The target was the transcription elongation factor GreAB from Leptospira.

Target sequence: MNGKRIVSKQDHQRILSKIESPEKPEASHQPTLQLLKKELSKAKKIDPKEVPQDLITMNSKFVLKDIGDAKAYQFTLVYPEDFEPKEGKISVLSPHGTALIGIRVGEVVRWPFAGGEKYLRVQELLYQPAASDHFHL

Starting antibody Fv, with VH and VL each numbered sequentially: VH: QLQLQESGPGLVKPSETLTLTCTVSGGSINLGKYEWVWIRQPPGKGLEWIGHIRTTGYTGYNPSLKSRVTVSVDTSKNQFSLKLNSVAATDTALYYCARFPLKLSKPNGQIWGQGTLVTVSS VL: QSALTQPASVSGSPGQSITISCTGTSSDVVYYGLISWYQQHPGKAPELMIYKVSKRPSGVSDRFSGSKSGNTASLTISGLQAEDEADYYCSSEAYIDSEVFGGGTKLTVL

Structure prediction before any mutation:
Amino acid sequence: MNGKRIVSKQDHQRILSKIESPEKPEASHQPTLQLLKKELSKAKKIDPKEVPQDLITMNSKFVLKDIGDAKAYQFTLVYPEDFEPKEGKISVLSPHGTALIGIRVGEVVRWPFAGGEKYLRVQELLYQPAASDHFHL
Amino acid sequence: QLQLQESGPGLVKPSETLTLTCTVSGGSINLGKYEWVWIRQPPGKGLEWIGHIRTTGYTGYNPSLKSRVTVSVDTSKNQFSLKLNSVAATDTALYYCARFPLKLSKPNGQIWGQGTLVTVSS
Amino acid sequence: QSALTQPASVSGSPGQSITISCTGTSSDVVYYGLISWYQQHPGKAPELMIYKVSKRPSGVSDRFSGSKSGNTASLTISGLQAEDEADYYCSSEAYIDSEVFGGGTKLTVL
């Protein structure tokens, strides 16, 4: 019941292609990427035009709020080639991106970092491609 | 052409507050997309990140120091500062200020100060 | 230690190639691809030698190269010279409130 994700068929296929890229074949065996593959296989796959407006999808922009200290963070979930962590662009192949893809507004995610982990609530969605009819990103 | 210079006391007593200032010259602290960073190095030991600030007010701190550290920026003086409370002998170190670009693919804007030694001693 | 692990020291002779390792105990090295390498001579500030695992800033000799394999990043210095004797640090940058340095490696040129 808890943790079953929703992912568009387009996002599902494209994420898998990045995990299994010929340029980086050994990366697909990393524990984080194996977890991502497992979560994507369990996820409900839907047509991009049926994406709920509160769903974190690829290229979504959203606000996370720390449950402990209430600090808010603005992020965009991106493919690896667009990764810019200090500008808040999170790679879907990272532990953070794995925790976020297919999660809905109001849900809480575990946020690992070098000094431990935080728990962040998905506070709001600022931009979602499907909600803006941007299906070719 | 842009330069960073640390300034502050060379000697601080235990339990007191250390305040250091980094003065930016040859350019404006308020231009571009940068983090303004404090890093220290205890004598004979490695580099340790302390914290950083953006001119928007966003800060980040080393978790082991977070309870004692504050970084601030004063754009009108073209300066940013470090405040470290309740210092102990283990806070004796060479303290660097630095400018780090936000884009990881654009390292050209990384600039370091020369460092200032702070000794914590009774 | 969830930090980056480096050997305490390495040595080489002039003209040789040497490699300094930087091993992450978490996703810092393998998942982000954001390892940087710094050179520090005594009494001087660190200088960025490598960023994004394998890229050199302008002005850095092509004798310095970076790579990664698995959970380990490597700095390789070819054609070793006396002036390469210094301390070397790897670092990783994170999204939120944290950056980390490796413990440092003293390179001795014999």

Every structure and outcome here was a computed prediction, untested by experiment.

## Design 1: VL I96F

If VL I96F was made, the prediction went, the antibody would bind better. In CDR-L3, isoleucine had rested against target Y73, F75 and W111. Phenylalanine gave up Y73, kept the others and also reached target F83, P85, I90 and H96. The larger ring probably filled this mostly hydrophobic patch more completely, and this became the working design.

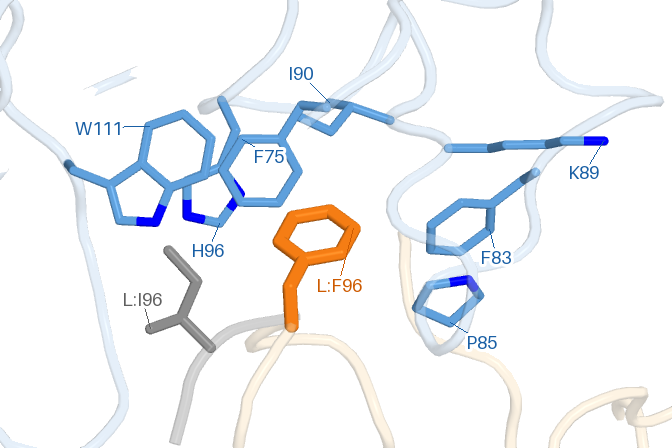
VL I96F among target F75, F83, I90 and W111, with the old side chain gray, the new one orange and target residues blue. Dashes in these pictures mark polar contacts in a single prediction; the discussion ignores those that don't recur across predictions.

## Design 2: VH P101Y + VL K52D

The VH P101Y + VL K52D form was predicted to grip far less tightly. VH P101 had only grazed target K86, while VL K52 had formed a salt bridge with target E84. The variant could not be placed reliably. Charge repulsion or the tyrosine's bulk might have been responsible, but neither change was tried alone.

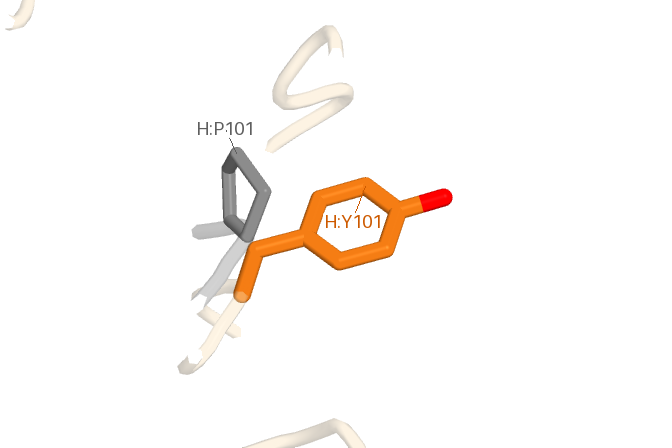
VH P101Y, with no target residue near enough to draw.

## Design 3: VH R54E

Next came VH R54E, and the predicted call was sharply reduced binding. This CDR-H2 arginine had hydrogen-bonded to the backbone of target K86. Glutamate reversed the charge and could not donate that bond, which may explain why no dependable complex emerged.

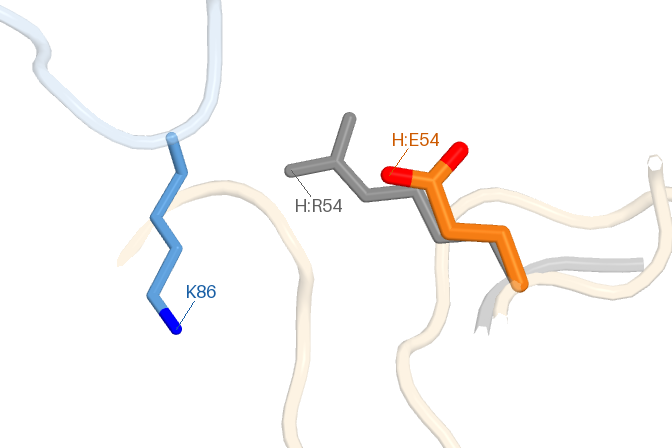
VH R54E beside target K86.

## Design 4: VL L34D + VL F96L

VL L34D + VL F96L seemed to hurt predicted binding badly. Both original side chains had touched target F83 and P85, and the variant found no clear position. Putting a charge against that nonpolar surface while removing the aromatic ring was plausibly costly, though the effects could not be separated.

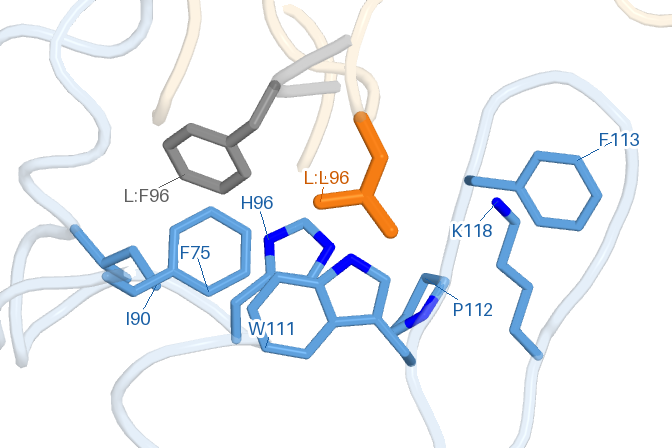
VL F96L laid onto the earlier pose, near target F75, I90, H96 and W111.

## Design 5: VL S27R + VL Y31R

Built from the working design, VL S27R + VL Y31R was computed to be much the weaker binder. In CDR-L1, VL S27 had made no lasting contact, whereas VL Y31 had leaned on target Q30. With both arginines present, the placement was too uncertain to read contacts from.

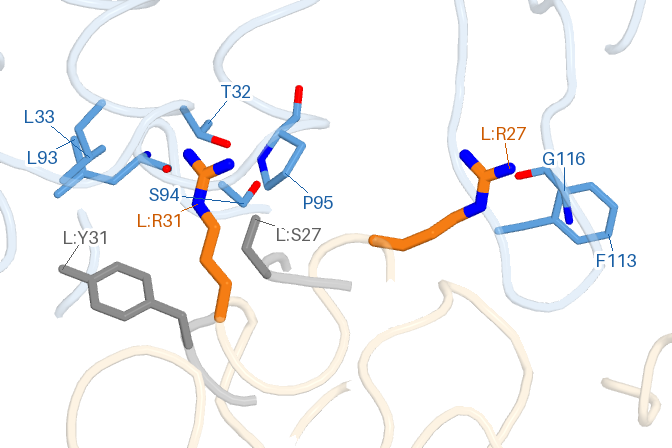
VL S27R + VL Y31R laid onto the earlier pose, with target T32, L33, S94 and P95.

## Design 6: VL Y31R

If VL Y31R was made alone, binding was again expected to be far worse. No reliable arrangement replaced the tyrosine's contact with target Q30. So this change sufficed to do the damage, perhaps because a flexible, charged chain could not stand in for a flat ring.

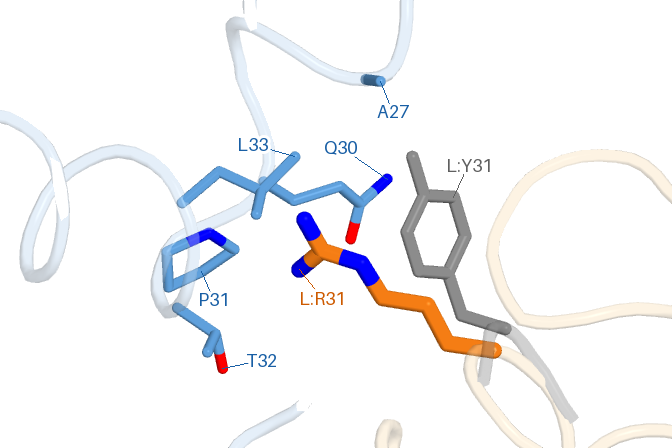
VL Y31R laid onto the earlier pose, near target Q30, P31 and T32.

## Design 7: VH R54Q + VL Y32N

The VH R54Q + VL Y32N form had a far looser predicted grip. The arginine had bonded to the backbone of target K86. The tyrosine had covered target T32, L93, S94 and P95 and bonded to the L93 backbone. The variant never docked convincingly, possibly because the shorter amides could not reach those partners.

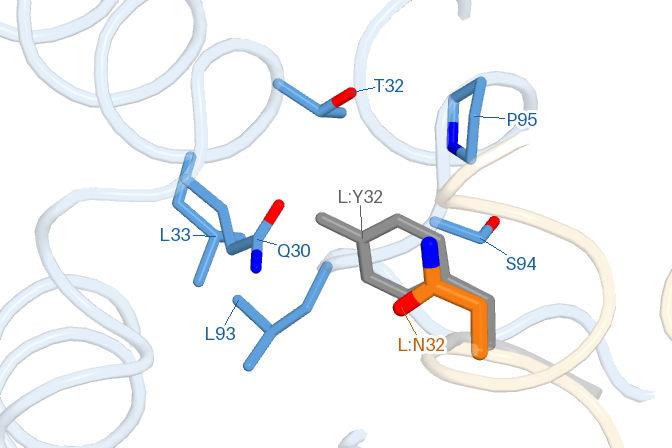
VL Y32N near target T32, L93, S94 and P95.

## Design 8: VL L34I

For VL L34I, the predicted call was reduced binding. Isoleucine touched target F83 and P85 just as leucine had, so the contacts did not explain the loss. Leucine stayed.

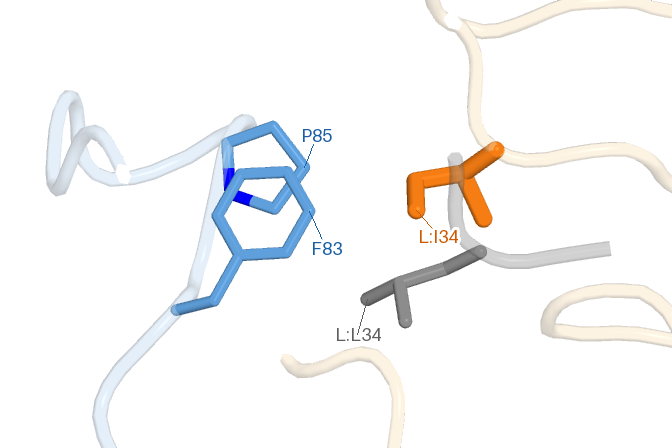
VL L34I beside target F83 and P85.

## Design 9: VL Y32Q + VL V100L

VL Y32Q + VL V100L appeared to hurt modelled binding. Glutamine hydrogen-bonded to target S94 and still touched P95, but lost T32 and L93. Leucine settled against target A114, which valine had only brushed. Elsewhere, VL Y95 gained target I90 and VL L34 lost target P85. Losing the ring may have outweighed the gains, and the working design still carried only VL I96F.

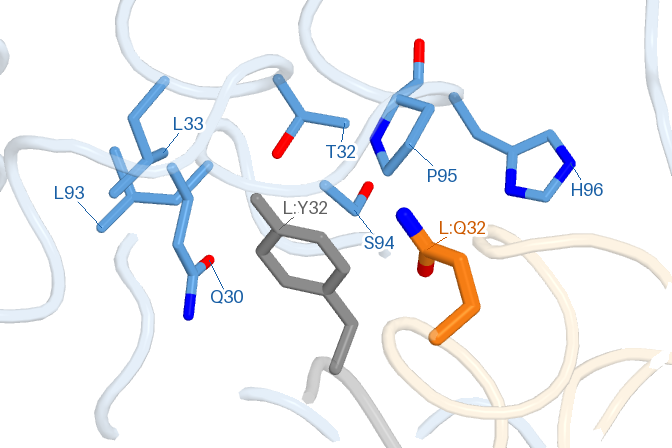
VL Y32Q near target T32, L93, S94 and P95.

## Design 10: VH R54K

The VH R54K variant, built from the working design, was predicted to be the stronger binder. Lysine preserved the positive charge and the hydrogen bond to the backbone of target K86. VL Y32 gained a hydrogen bond to target T32, while VL D97 lost its salt bridge with target K71. That trade did not clearly explain the improvement. The lysine was carried forward.

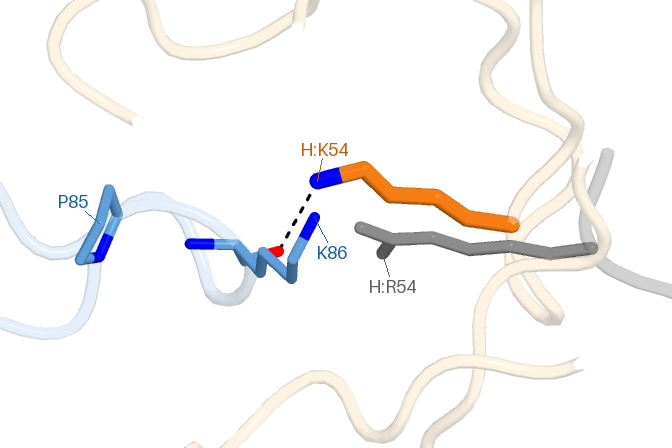
VH R54K beside target P85 and K86.

## Design 11: VL Y32F + VL L34Y

With VL Y32F + VL L34Y made, the antibody was expected to bind better. Phenylalanine lost the hydrogen bond to target T32 but added packing against L33 and L93, suggesting that the ring mattered more than its hydroxyl. The new tyrosine kept target F83 and let go of P85. Meanwhile, VL D97 gained a salt bridge with target K118, and VL E93 lost one with target K86. Both changes were kept, with their separate shares unknown.

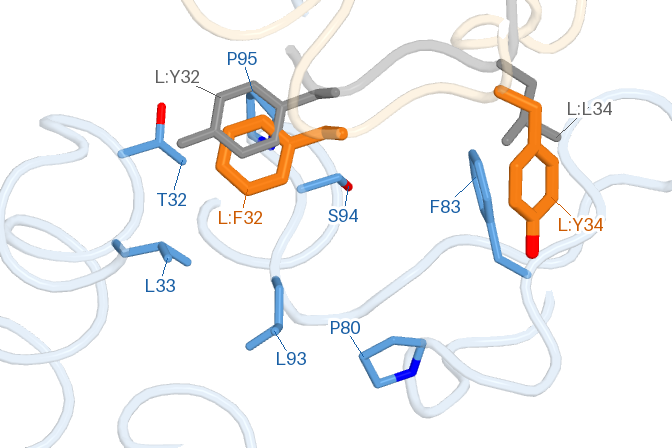
VL Y32F + VL L34Y with target T32, L33, F83, L93 and P95.

## Design 12: VH T56D + VH L104A

The VH T56D + VH L104A form was predicted to grip more tightly. VH position 56 had no stable contact before or after. Alanine shed leucine's packing against target P85 and K86 but retained the backbone hydrogen bond to E84, and VL Y34 gained a bond to the backbone of target F83. The smaller side chain might have let the loops settle, though the aspartate could also have contributed. Both joined the working design.

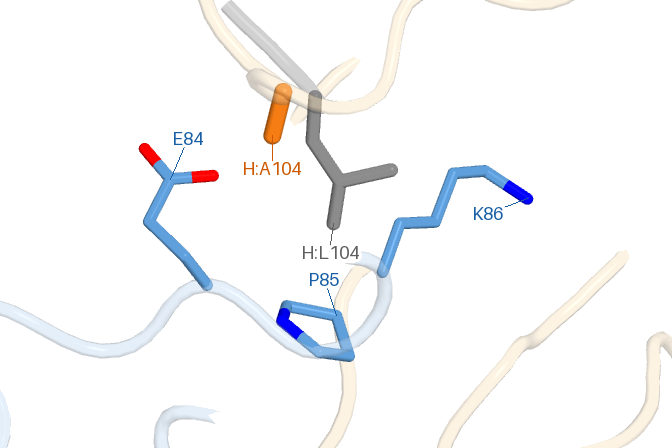
VH L104A beside target E84, P85 and K86.

## Design 13: VH K54Q + VL F96V

Then came VH K54Q + VL F96V, where the prediction was greatly reduced binding. Lysine had held the backbone of target K86, and phenylalanine had filled the patch around target F75 and I90. No trustworthy complex remained. Losing either the charge or the ring could have been responsible.

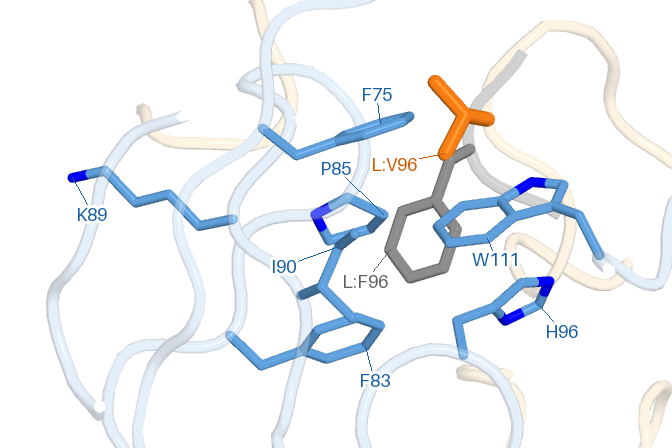
VL F96V laid onto the earlier pose, among target F75, F83, I90 and H96.

## Design 14: VL D97W

VL D97W seemed to hurt predicted binding. Tryptophan traded the salt bridge with target K118 for packing against Y73, F75, W111 and K118, and VH T59 gained a hydrogen bond to target K71. The charge pair was apparently worth more than the added surface, and aspartate stayed.

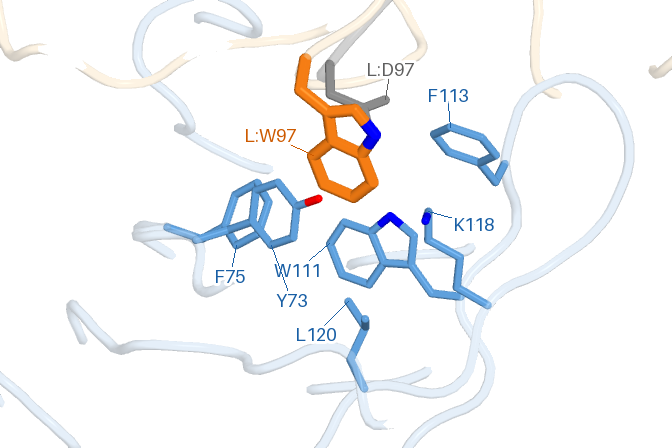
VL D97W near target Y73, F75, W111 and K118.

## Design 15: VH L102D

Made from the working design, VH L102D was by far the weaker binder in prediction. This CDR-H3 leucine had lain against target K86 and E87, and the variant had no settled placement. Although K86 offered an opposite charge, aspartate probably lost the nonpolar packing and was repelled by E87.

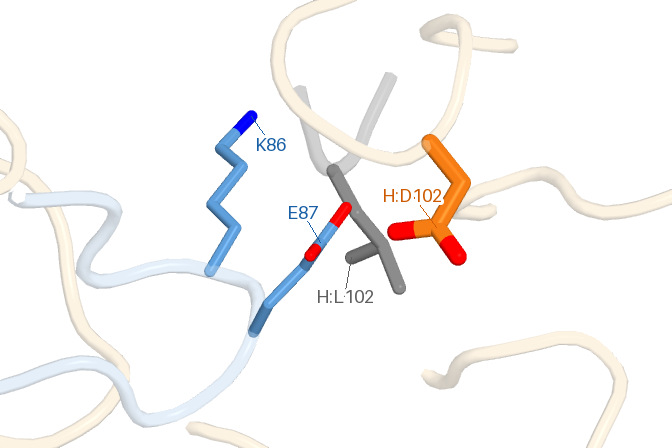
VH L102D beside target K86 and E87.

## Design 16: VL D28M

If VL D28M was made, the antibody was predicted to bind far worse. Methionine kept aspartate's contact with target P95 and added P112, but the antibody shifted. VL S26, F32 and F96 gained target A114, H96 and Y73, respectively. In exchange, VH T59 lost its backbone bond to target K71, VH K66 its salt bridge with target D69, and VL Y31 its contact with target Q30. The new packing apparently could not repay those losses.

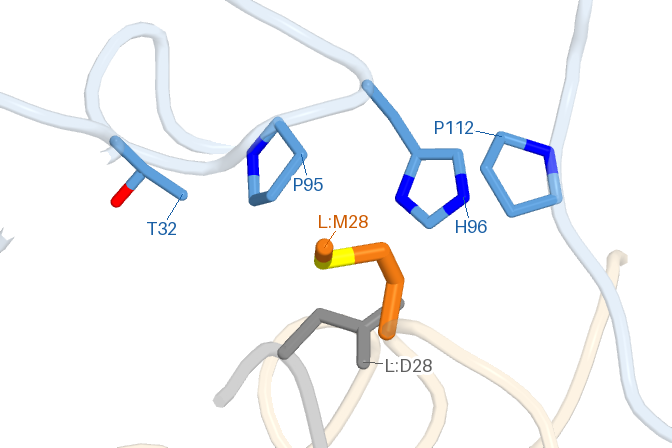
VL D28M near target P95, H96 and P112.

## Design 17: VL A94T

The VL A94T form was computed to grip far less tightly. Alanine had scarcely reached target H96, yet the threonine variant could not be positioned with confidence. The contacts did not explain this, though a branched side chain might have distorted CDR-L3.

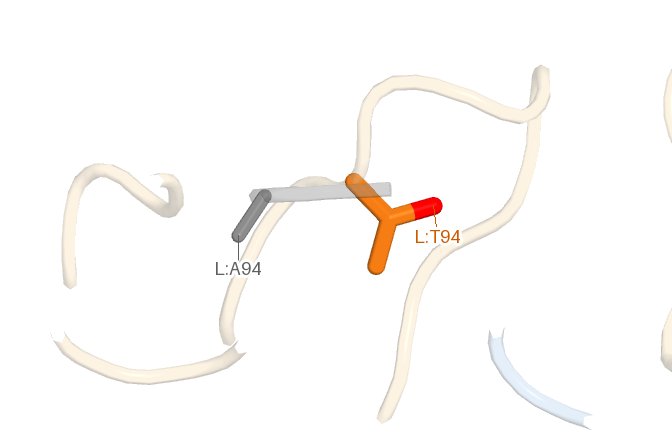
VL A94T laid onto the earlier pose, with no target residue near enough to draw.

## What the predictions favored

The best overall was design 12, carrying VH R54K + VH T56D + VH L104A + VL Y32F + VL L34Y + VL I96F. It had a confidently modelled interface and was predicted to bind far better than the start.

Its sequence was: VH: QLQLQESGPGLVKPSETLTLTCTVSGGSINLGKYEWVWIRQPPGKGLEWIGHIKTDGYTGYNPSLKSRVTVSVDTSKNQFSLKLNSVAATDTALYYCARFPLKASKPNGQIWGQGTLVTVSS VL: QSALTQPASVSGSPGQSITISCTGTSSDVVYFGYISWYQQHPGKAPELMIYKVSKRPSGVSDRFSGSKSGNTASLTISGLQAEDEADYYCSSEAYFDSEVFGGGTKLTVL

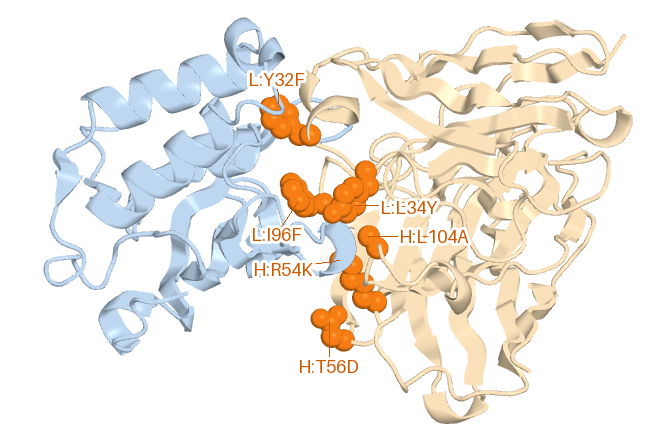
The whole final complex, with the target pale blue, the binder pale orange and side chains differing from the start as orange spheres.

So what did this target want? First, the predictions favored aromatic rings on VL: phenylalanine at 96 for the patch around target F75, F83 and I90, and tyrosine at 31 against target Q30. VL F32, beside target L33 and P95, and VL Y34, against target F83, were favored as a pair.

Second, they favored matched charges. In the best design, target K86 formed salt bridges with VH E35, VL E93 and VL E99, lay against nonpolar VH F100 and L102, and offered its backbone to a positive donor at VH 54, preferably lysine. Around it, VL D97 paired with target K118, VH K66 with target D69, and VH K103 with target E87. Alanine suited VL 94 and, alongside VH T56D, VH 104.

Finally, they argued against acids at VH 54 and 102, arginine at VL 31, isoleucine at VL 34, threonine at VL 94, and large hydrophobic replacements for the aspartates at VL 28 and 97, where extra contacts came with weaker predicted binding.